User: The target is a putative transcriptional regulator from Pseudomonadota: MKRCIVGVRQLDRPPQQGGEVPSIWFPSLASLAAVLSDDNRRLLHLIHNKQPKSLTELAELSGRKVPNLSRTLKTMADYGLVSLQRNVRDVQPTALATEFLVMLD

The starting design is a 76-residue minibinder: SLARRLNRLAEAFAERFIKRSFRSLEDIIRFIYDILREFGIDVSYSTVRRLFYRVRKKGPFNIGSFYPLVDLILAQ

Modelled complex:
């Protein structure tokens, strides 16, 4: 799993640096901190390491309830942190990143 | 000012996008068009749609995709 570069960007300004460019953007540091909280980063590692096949299995592994996981995983998917495979009866998450470099400015 | 509107737009977009379920790409395009107009960004629906598909070629549309999309819209 490669390290994911994340950043905070103002919409009225293009990125100024020609070097490394974040692959995931947040509108504020507060939103970044909420999505990449300690709990959520632990969840990403758990998904990567255990490869759960359903939200029910992930709930058992994480101690979180399925509705909470569903909301958290949707938010993570909307930011590009997880991929959700929908089956007839289940949703299987895949972590797309587990380690992060935060670029501010 | 435009800068202030754009910064409020970015926060509103992220907040509303995560609360919404979209049934089609056209549903997402309509959502984008509506929020752009709400924040005073004057752009046609057809332009938003065309640039959306250009951005979409790089992968699934997510919250981060809004940034290059707005870059393209403002460059029109």
């Amino acid at each position: 799993m490669k390290r994911c570069i994340v950043g905070v960007r103002q919409l009225d300004r293009p990125p100024q640096q020609g070097g490394e460019v974040p692959s995931i953007w947040f509108p504020s540091l507060a939103s970044l901190a909420a999505v990449l909280s300690d709990d959520n980063r632990r969840l990403l590692h758990l998904i990567h390491n255990k490869q759960p096949k359903s939200l029910t299995e992930l709930a058992e592994l994480s101690g979180r309830k399925v509705p909470n996981l569903s909301r958290t995983l949707k938010t993570m998917a909307d930011y590009g942190l997880v991929s959700l495979q929908r089956n007839v009866r289940d949703v299987q998450p895949t972590a797309l990143a587990t380690e992060f470099l935060v670029m501010l400015d | 000012s435009l800068a202030r509107r754009l910064n409020r737009l970015a926060e509103a977009f992220a907040e509303r996008f995560i609360k919404r379920s979209f049934r089609s790409l056209e549903d997402i395009i309509r959502f984008i068009y509506d929020i752009l107009r709400e924040f005073g960004i004057d752009v046609s629906y057809s332009t938003v749609r065309r640039l959306f598909y250009r951005v979409r070629k790089k992968g699934p549309f997510n919250i981060g995709s809004f940034y290059p999309l707005v870059d393209l819209i403002l460059a029109q």

Where do they meet?

Reply: Binder helices 1 and 4 surround target Leu11 and reach its Trp25 and Pro27, while binder residues in and beside two loops meet the target helix bearing Lys74, Asp78 and Tyr79. All structures and outcomes here come from computation, not measurement. Each step is compared with the incumbent, the best design so far.

User: True or false: glycine in place of Leu9 and isoleucine in place of Ala14 would favor binding. The originals touch target Leu11 and Pro27, respectively.

Reply: False; predicted binding weakens, and no reliable pose emerges. Glycine may loosen the helix, or isoleucine may crowd the interface.

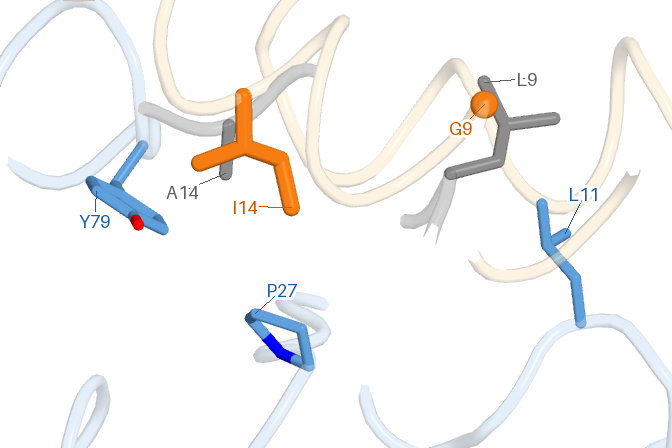
Binder Gly9 and Ile14 appear with target Leu11, Pro27 and Tyr79, old side chains gray, new ones orange and target residues blue. Each close-up shows one of several predicted models, with close polar atoms joined by dashes; the description keeps to bonds found in a majority of the models.

User: Leu6 and Ala10 both touch target Leu11, and Leu6 also meets target Asp12. Suppose we put glycine in place of Leu6 and leucine in place of Ala10. What happens?

Reply: Binding is expected to weaken. The binder sits differently, and neither new residue keeps steady contact, suggesting that the original arrangement of large and small side chains fits better.

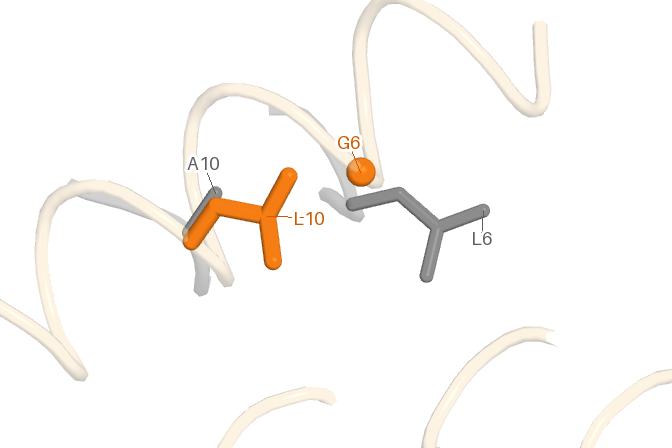
Binder Gly6 and Leu10 are shown with the old binder overlaid on the new pose.

User: Is tyrosine in place of Ala3, with arginine in place of Asn7, deleterious? The originals meet target Asp12 and Gln10.

Reply: No, it is predicted to be about neutral, so the incumbent stays. Both replacements keep the same partners, suggesting room for larger side chains.

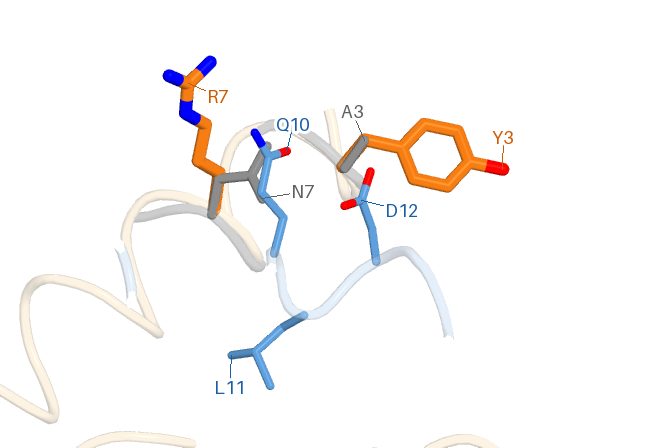
Binder Tyr3 and Arg7 appear with target Gln10, Leu11 and Asp12.

User: Assume arginine in place of Ala3, beside target Asp12, and valine in place of Tyr67, which lies against target Arg9, Leu11 and Trp25. Does binding drop?

Reply: Yes, it is predicted to drop, leaving the pose uncertain. Valine probably cannot span the surface the ring covers, though arginine may contribute.

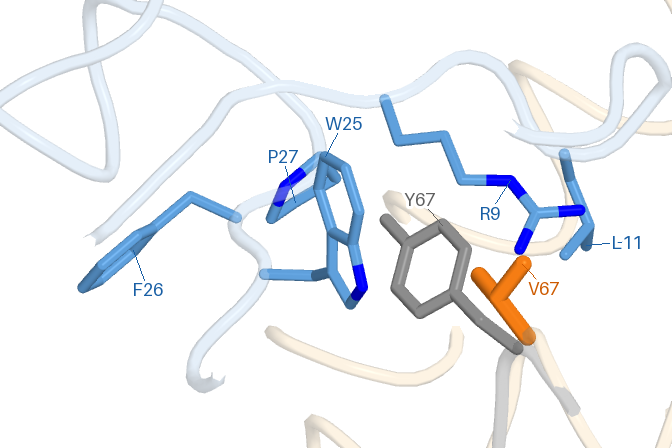
Binder Val67, overlaid on the earlier pose, appears with target Arg9, Leu11 and Trp25.

User: Ala10 touches target Leu11, the backbones of Ile18 and Arg20 bond to target Lys74, and Ile63's bonds to target Asp78. True or false: isoleucine in place of Ala10, leucine in place of both Ile18 and Arg20, and tyrosine in place of Ile63 would favor binding.

Reply: False; modelled binding is far worse, without a dependable pose. Reshaped side chains may push those backbone hydrogen bonds out of reach.

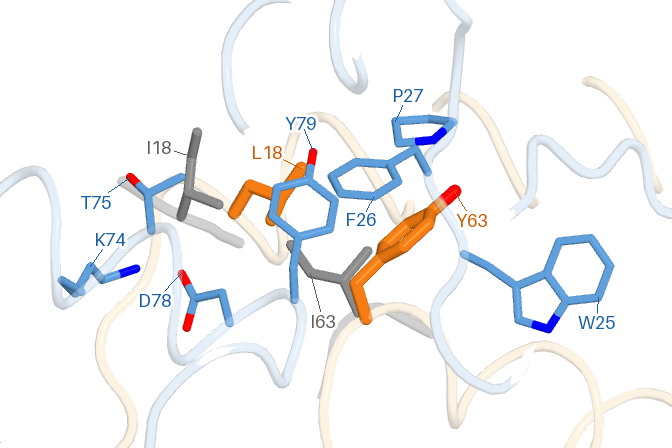
Binder Tyr63 and Leu18 appear with target Lys74, Asp78 and Tyr79.

User: Suppose we put glycine in place of Ala3, beside target Asp12, and aspartate in place of Glu11, which grazes target Pro27 and Ser28. What happens?

Reply: Predicted binding weakens. Gly3 only brushes target Asp12, Asp11 grazes target Pro27, and Ala14 loses its contact there. Both replacements favor helices less, which may explain it.

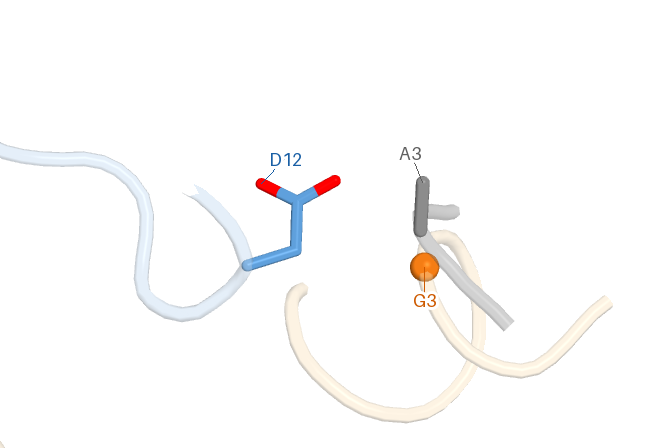
Binder Gly3 appears with target Asp12.

User: At those same positions, is arginine in place of both Ala3 and Glu11 deleterious?

Reply: Yes, in the prediction. The pose shifts and neither arginine finds a lasting partner; the contacts do not reveal why.

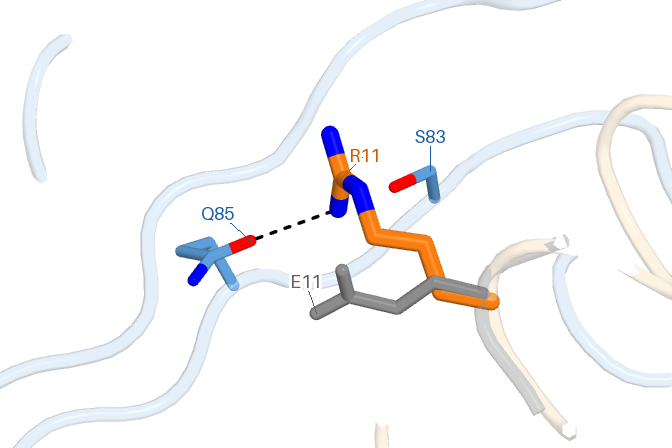
Binder Arg11 appears with target Ser83 and Gln85, the old binder overlaid on the new pose.

User: Assume lysine in place of Ala3, asparagine in place of Ala10, histidine in place of Glu11 and tryptophan in place of Phe17. The originals run past target Asp12, Leu11, Pro27 and Asp78. Does binding drop?

Reply: Yes, it is predicted to drop sharply, with no convincing placement. A polar residue against target Leu11 or the bulkier ring could be responsible.

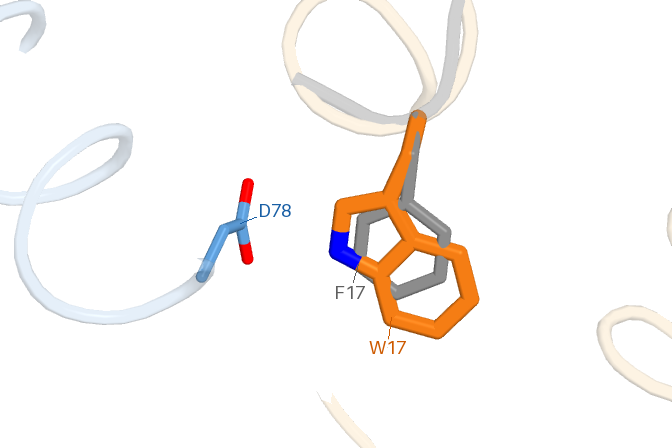
Binder Trp17, overlaid on the earlier pose, appears with target Asp78.

User: Leu6 and Val70 touch target Leu11, while Glu11 and Ser21 skim target Pro27 and Lys74. True or false: serine in place of Leu6, methionine in place of Glu11, and phenylalanine in place of both Ser21 and Val70 would favor binding.

Reply: False; computed binding is much weaker and the pose unresolved. The changes may spoil the hydrophobic fit around target Leu11.

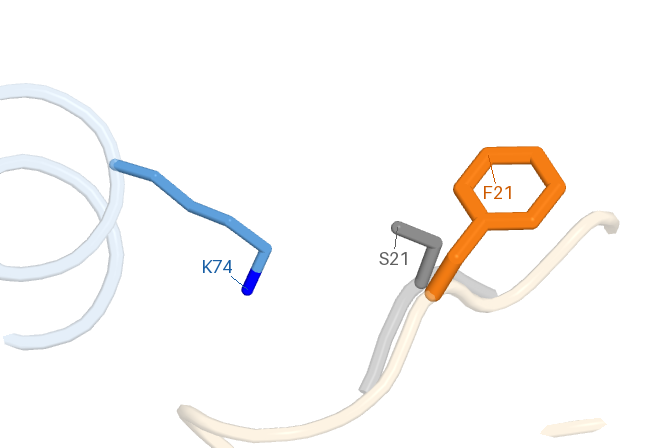
Binder Phe21, overlaid on the earlier pose, appears with target Lys74.

User: Suppose we put serine in place of Asn7 and methionine in place of Leu9, which meet target Gln10 and Leu11. What happens?

Reply: Binding is expected to weaken, and no clear pose results. Serine may be too short, or methionine too flexible.

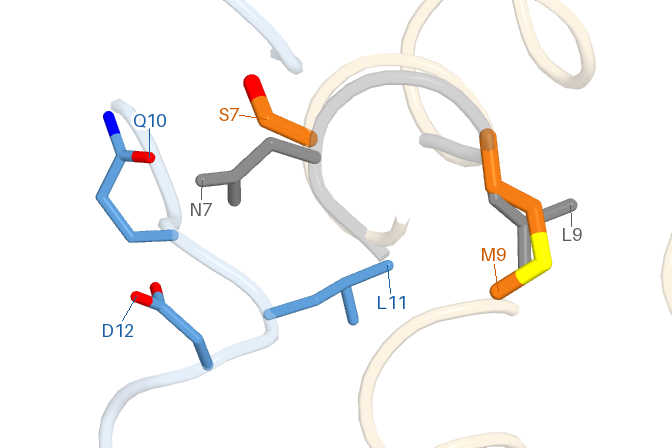
Binder Ser7 and Met9 appear with target Gln10, Leu11 and Asp12.

User: Consider glutamine in place of Ile28, phenylalanine in place of Tyr45, asparagine in place of Gly64 and aspartate in place of Pro68. Gly64 brushes target Trp25; the others lack steady contact. Is this deleterious?

Reply: No; it is predicted to be highly advantageous, and all four changes enter the incumbent. Asn64 rests against target Ile24 and hydrogen-bonds to target Trp25's backbone. Ile18 gains contact with target Thr75, and Asn62 with target Asp78. The other replacements still make no steady contact, so an amide satisfying the target strand's backbone is the likeliest explanation, though it is not tested alone.

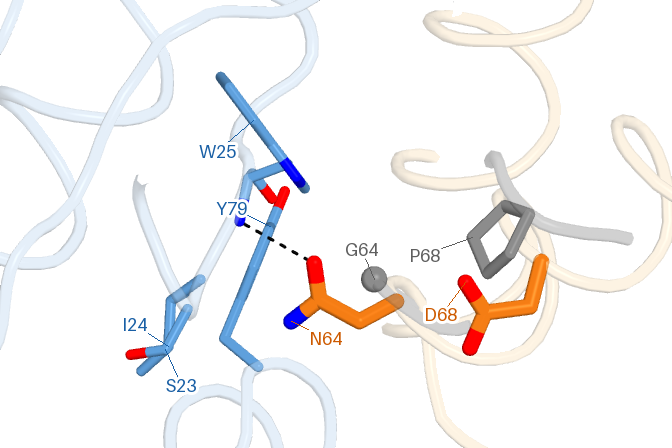
Binder Asn64 and Asp68 appear with target Ser23, Ile24, Trp25 and Tyr79.

User: Assume alanine in place of Glu11, which grazes target Pro27 and Ser28, and phenylalanine in place of Tyr67, which touches target Arg9, Leu11 and Trp25 and now bonds to that arginine's backbone. Does binding drop?

Reply: No, it is predicted to rise, and both changes are kept. Phe67 loses the hydrogen bond but retains the packing and adds target Phe26 and Pro27. Ala11 only skims that proline, and Asn7 gains a bond to target Leu11's backbone. Without its hydroxyl, the ring may settle better into this largely nonpolar patch; alanine may also steady helix 1.

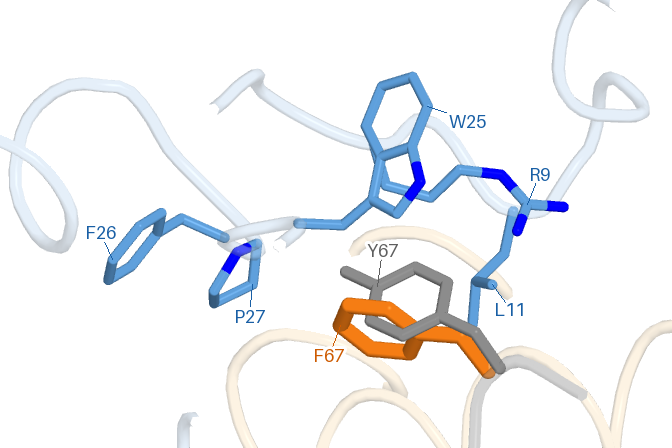
Binder Phe67 appears with target Arg9, Leu11, Trp25, Phe26 and Pro27.

User: True or false: glycine in place of Asn7, valine in place of both Phe17 and Ile18, and serine in place of Asn64 would favor binding. The asparagines bond to target Leu11 and Trp25; the other two meet target Lys74 and Asp78.

Reply: False; predicted binding is far poorer, with no trustworthy pose. Shortening all four probably removes several supports at once.

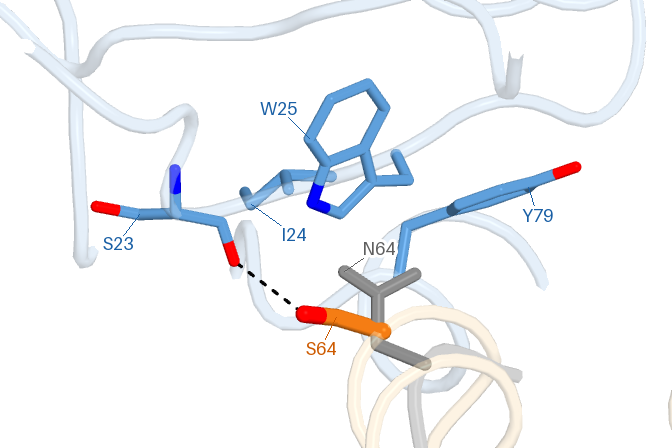
Binder Ser64 appears with target Ile24, Trp25 and Tyr79.

User: Suppose we put asparagine in place of Arg20, whose backbone bonds to target Lys74, and arginine in place of Ile63, which lies against target Asp78 and Tyr79. What happens?

Reply: Binding is expected to weaken greatly, and the binder cannot be placed reliably. Despite the nearby aspartate, a long, charged side chain may fit poorly at position 63, though either change could matter.

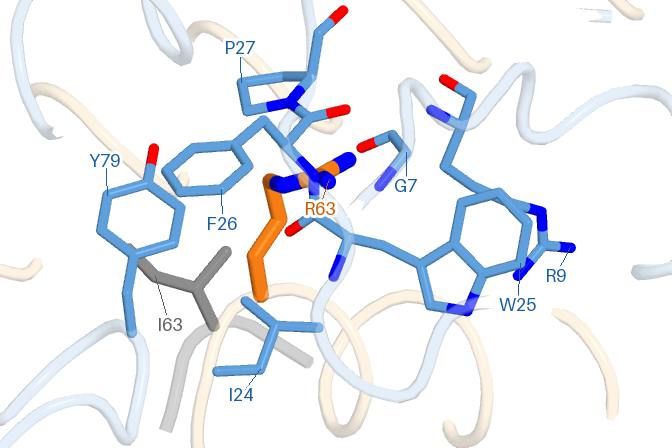
Binder Arg63, overlaid on the earlier pose, appears with target Trp25, Phe26 and Tyr79.

User: Consider phenylalanine in place of Leu6, valine in place of Ala14, glutamine in place of Asn64 and asparagine in place of Asp71. Their partners include target Leu11, Pro27, Trp25 and Arg9, respectively. Is this deleterious?

Reply: Yes, as modelled. Gln64 and Val14 both add contact with target Tyr79, but the salt bridge to target Arg9 becomes a hydrogen bond. Target Leu11 loses Asn7's bond and Ala10's packing, Phe6 misses target Asp12, and Ile18 leaves target Thr75. These losses apparently outweigh the gains.

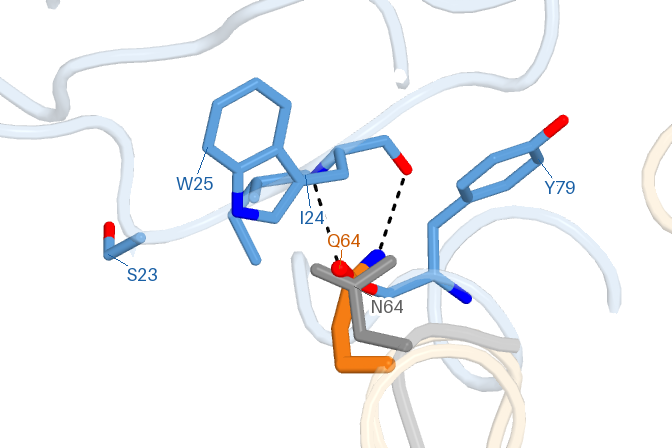
Binder Gln64 appears with target Ile24, Trp25 and Tyr79.

User: Assume arginine in place of Ile18, tryptophan in place of Arg20, valine in place of Ile63 and glutamine in place of Asn64. The first two originals bond to target Lys74, the others to target Asp78 and Trp25. Does binding drop?

Reply: Yes, it is predicted to drop. Val63 keeps the old contacts and Gln64 adds a bond to target Tyr79, but Arg18 merely grazes the target and Trp20 has no steady partner. Losing their backbone bonds, along with Asn7's bond and Ala14's packing, plausibly explains the decline.

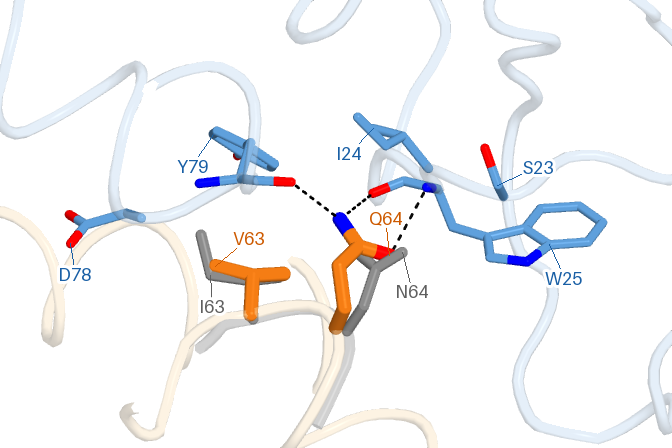
Binder Gln64 and Val63 appear with target Trp25, Asp78 and Tyr79.

User: True or false: asparagine in place of Ala3, alanine in place of Asn7, aspartate in place of Phe17 and phenylalanine in place of Asn64 would favor binding. The originals contact target Asp12, Leu11, Asp78 and Trp25.

Reply: False; computed binding falls steeply, with no settled pose. Two hydrogen-bonding amides disappear, and Asp17 may repel target Asp78.

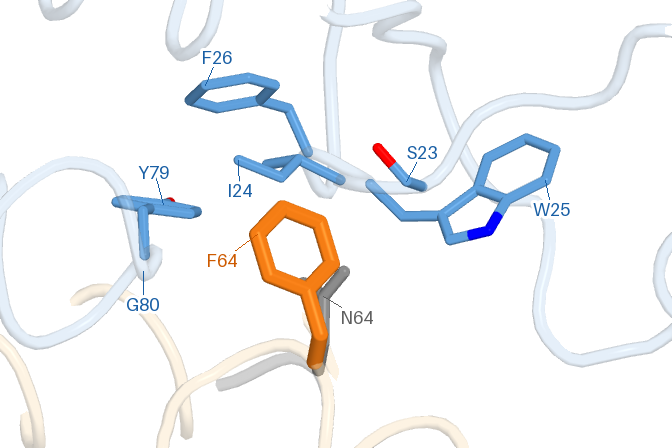
Binder Phe64, overlaid on the earlier pose, appears with target Ile24, Trp25 and Tyr79.

User: Which design is best overall?

Reply: The incumbent carrying Ala11, Gln28, Phe45, Asn64, Phe67 and Asp68 has a confidently modelled interface and is predicted to bind far better than the start: SLARRLNRLAAAFAERFIKRSFRSLEDQIRFIYDILREFGIDVSFSTVRRLFYRVRKKGPFNINSFFDLVDLILAQ

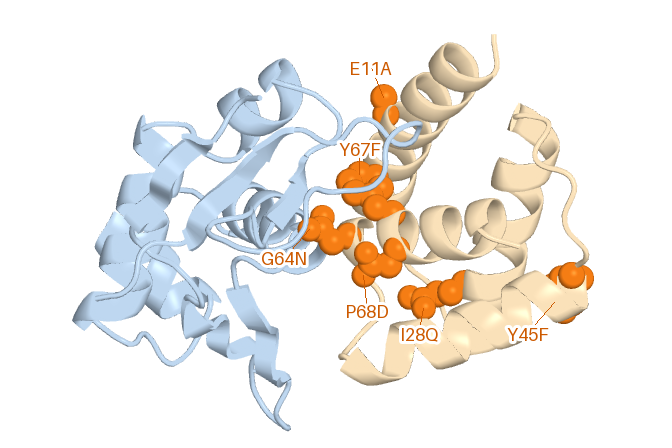
The final complex shows the target in pale blue, the binder in pale orange and the changed side chains as orange spheres.

User: What does this target want from a binder?

Reply: The predictions favor a hydrophobic surround for target Leu11, built from Leu6, a small Ala10, Val70 and an aromatic Phe67 that also reaches target Trp25, Phe26 and Pro27. They favor asparagines at binder positions 7 and 64 to bond with the target's backbone, a small residue at 14, and an acid at 71 opposite target Arg9. Along the target helix, they favor nonpolar Phe17, Ile18 and Ile63, whose backbones, with Arg20's, supply the hydrogen bonds to target Lys74 and Asp78.

Because the changes come in groups, individual effects remain inferences. Still, the predictions argue against glycine in helix 1, polar or bulkier replacements at binder positions 6, 10 and 70, a small side chain at 67, and charge at 17, 18 or 63.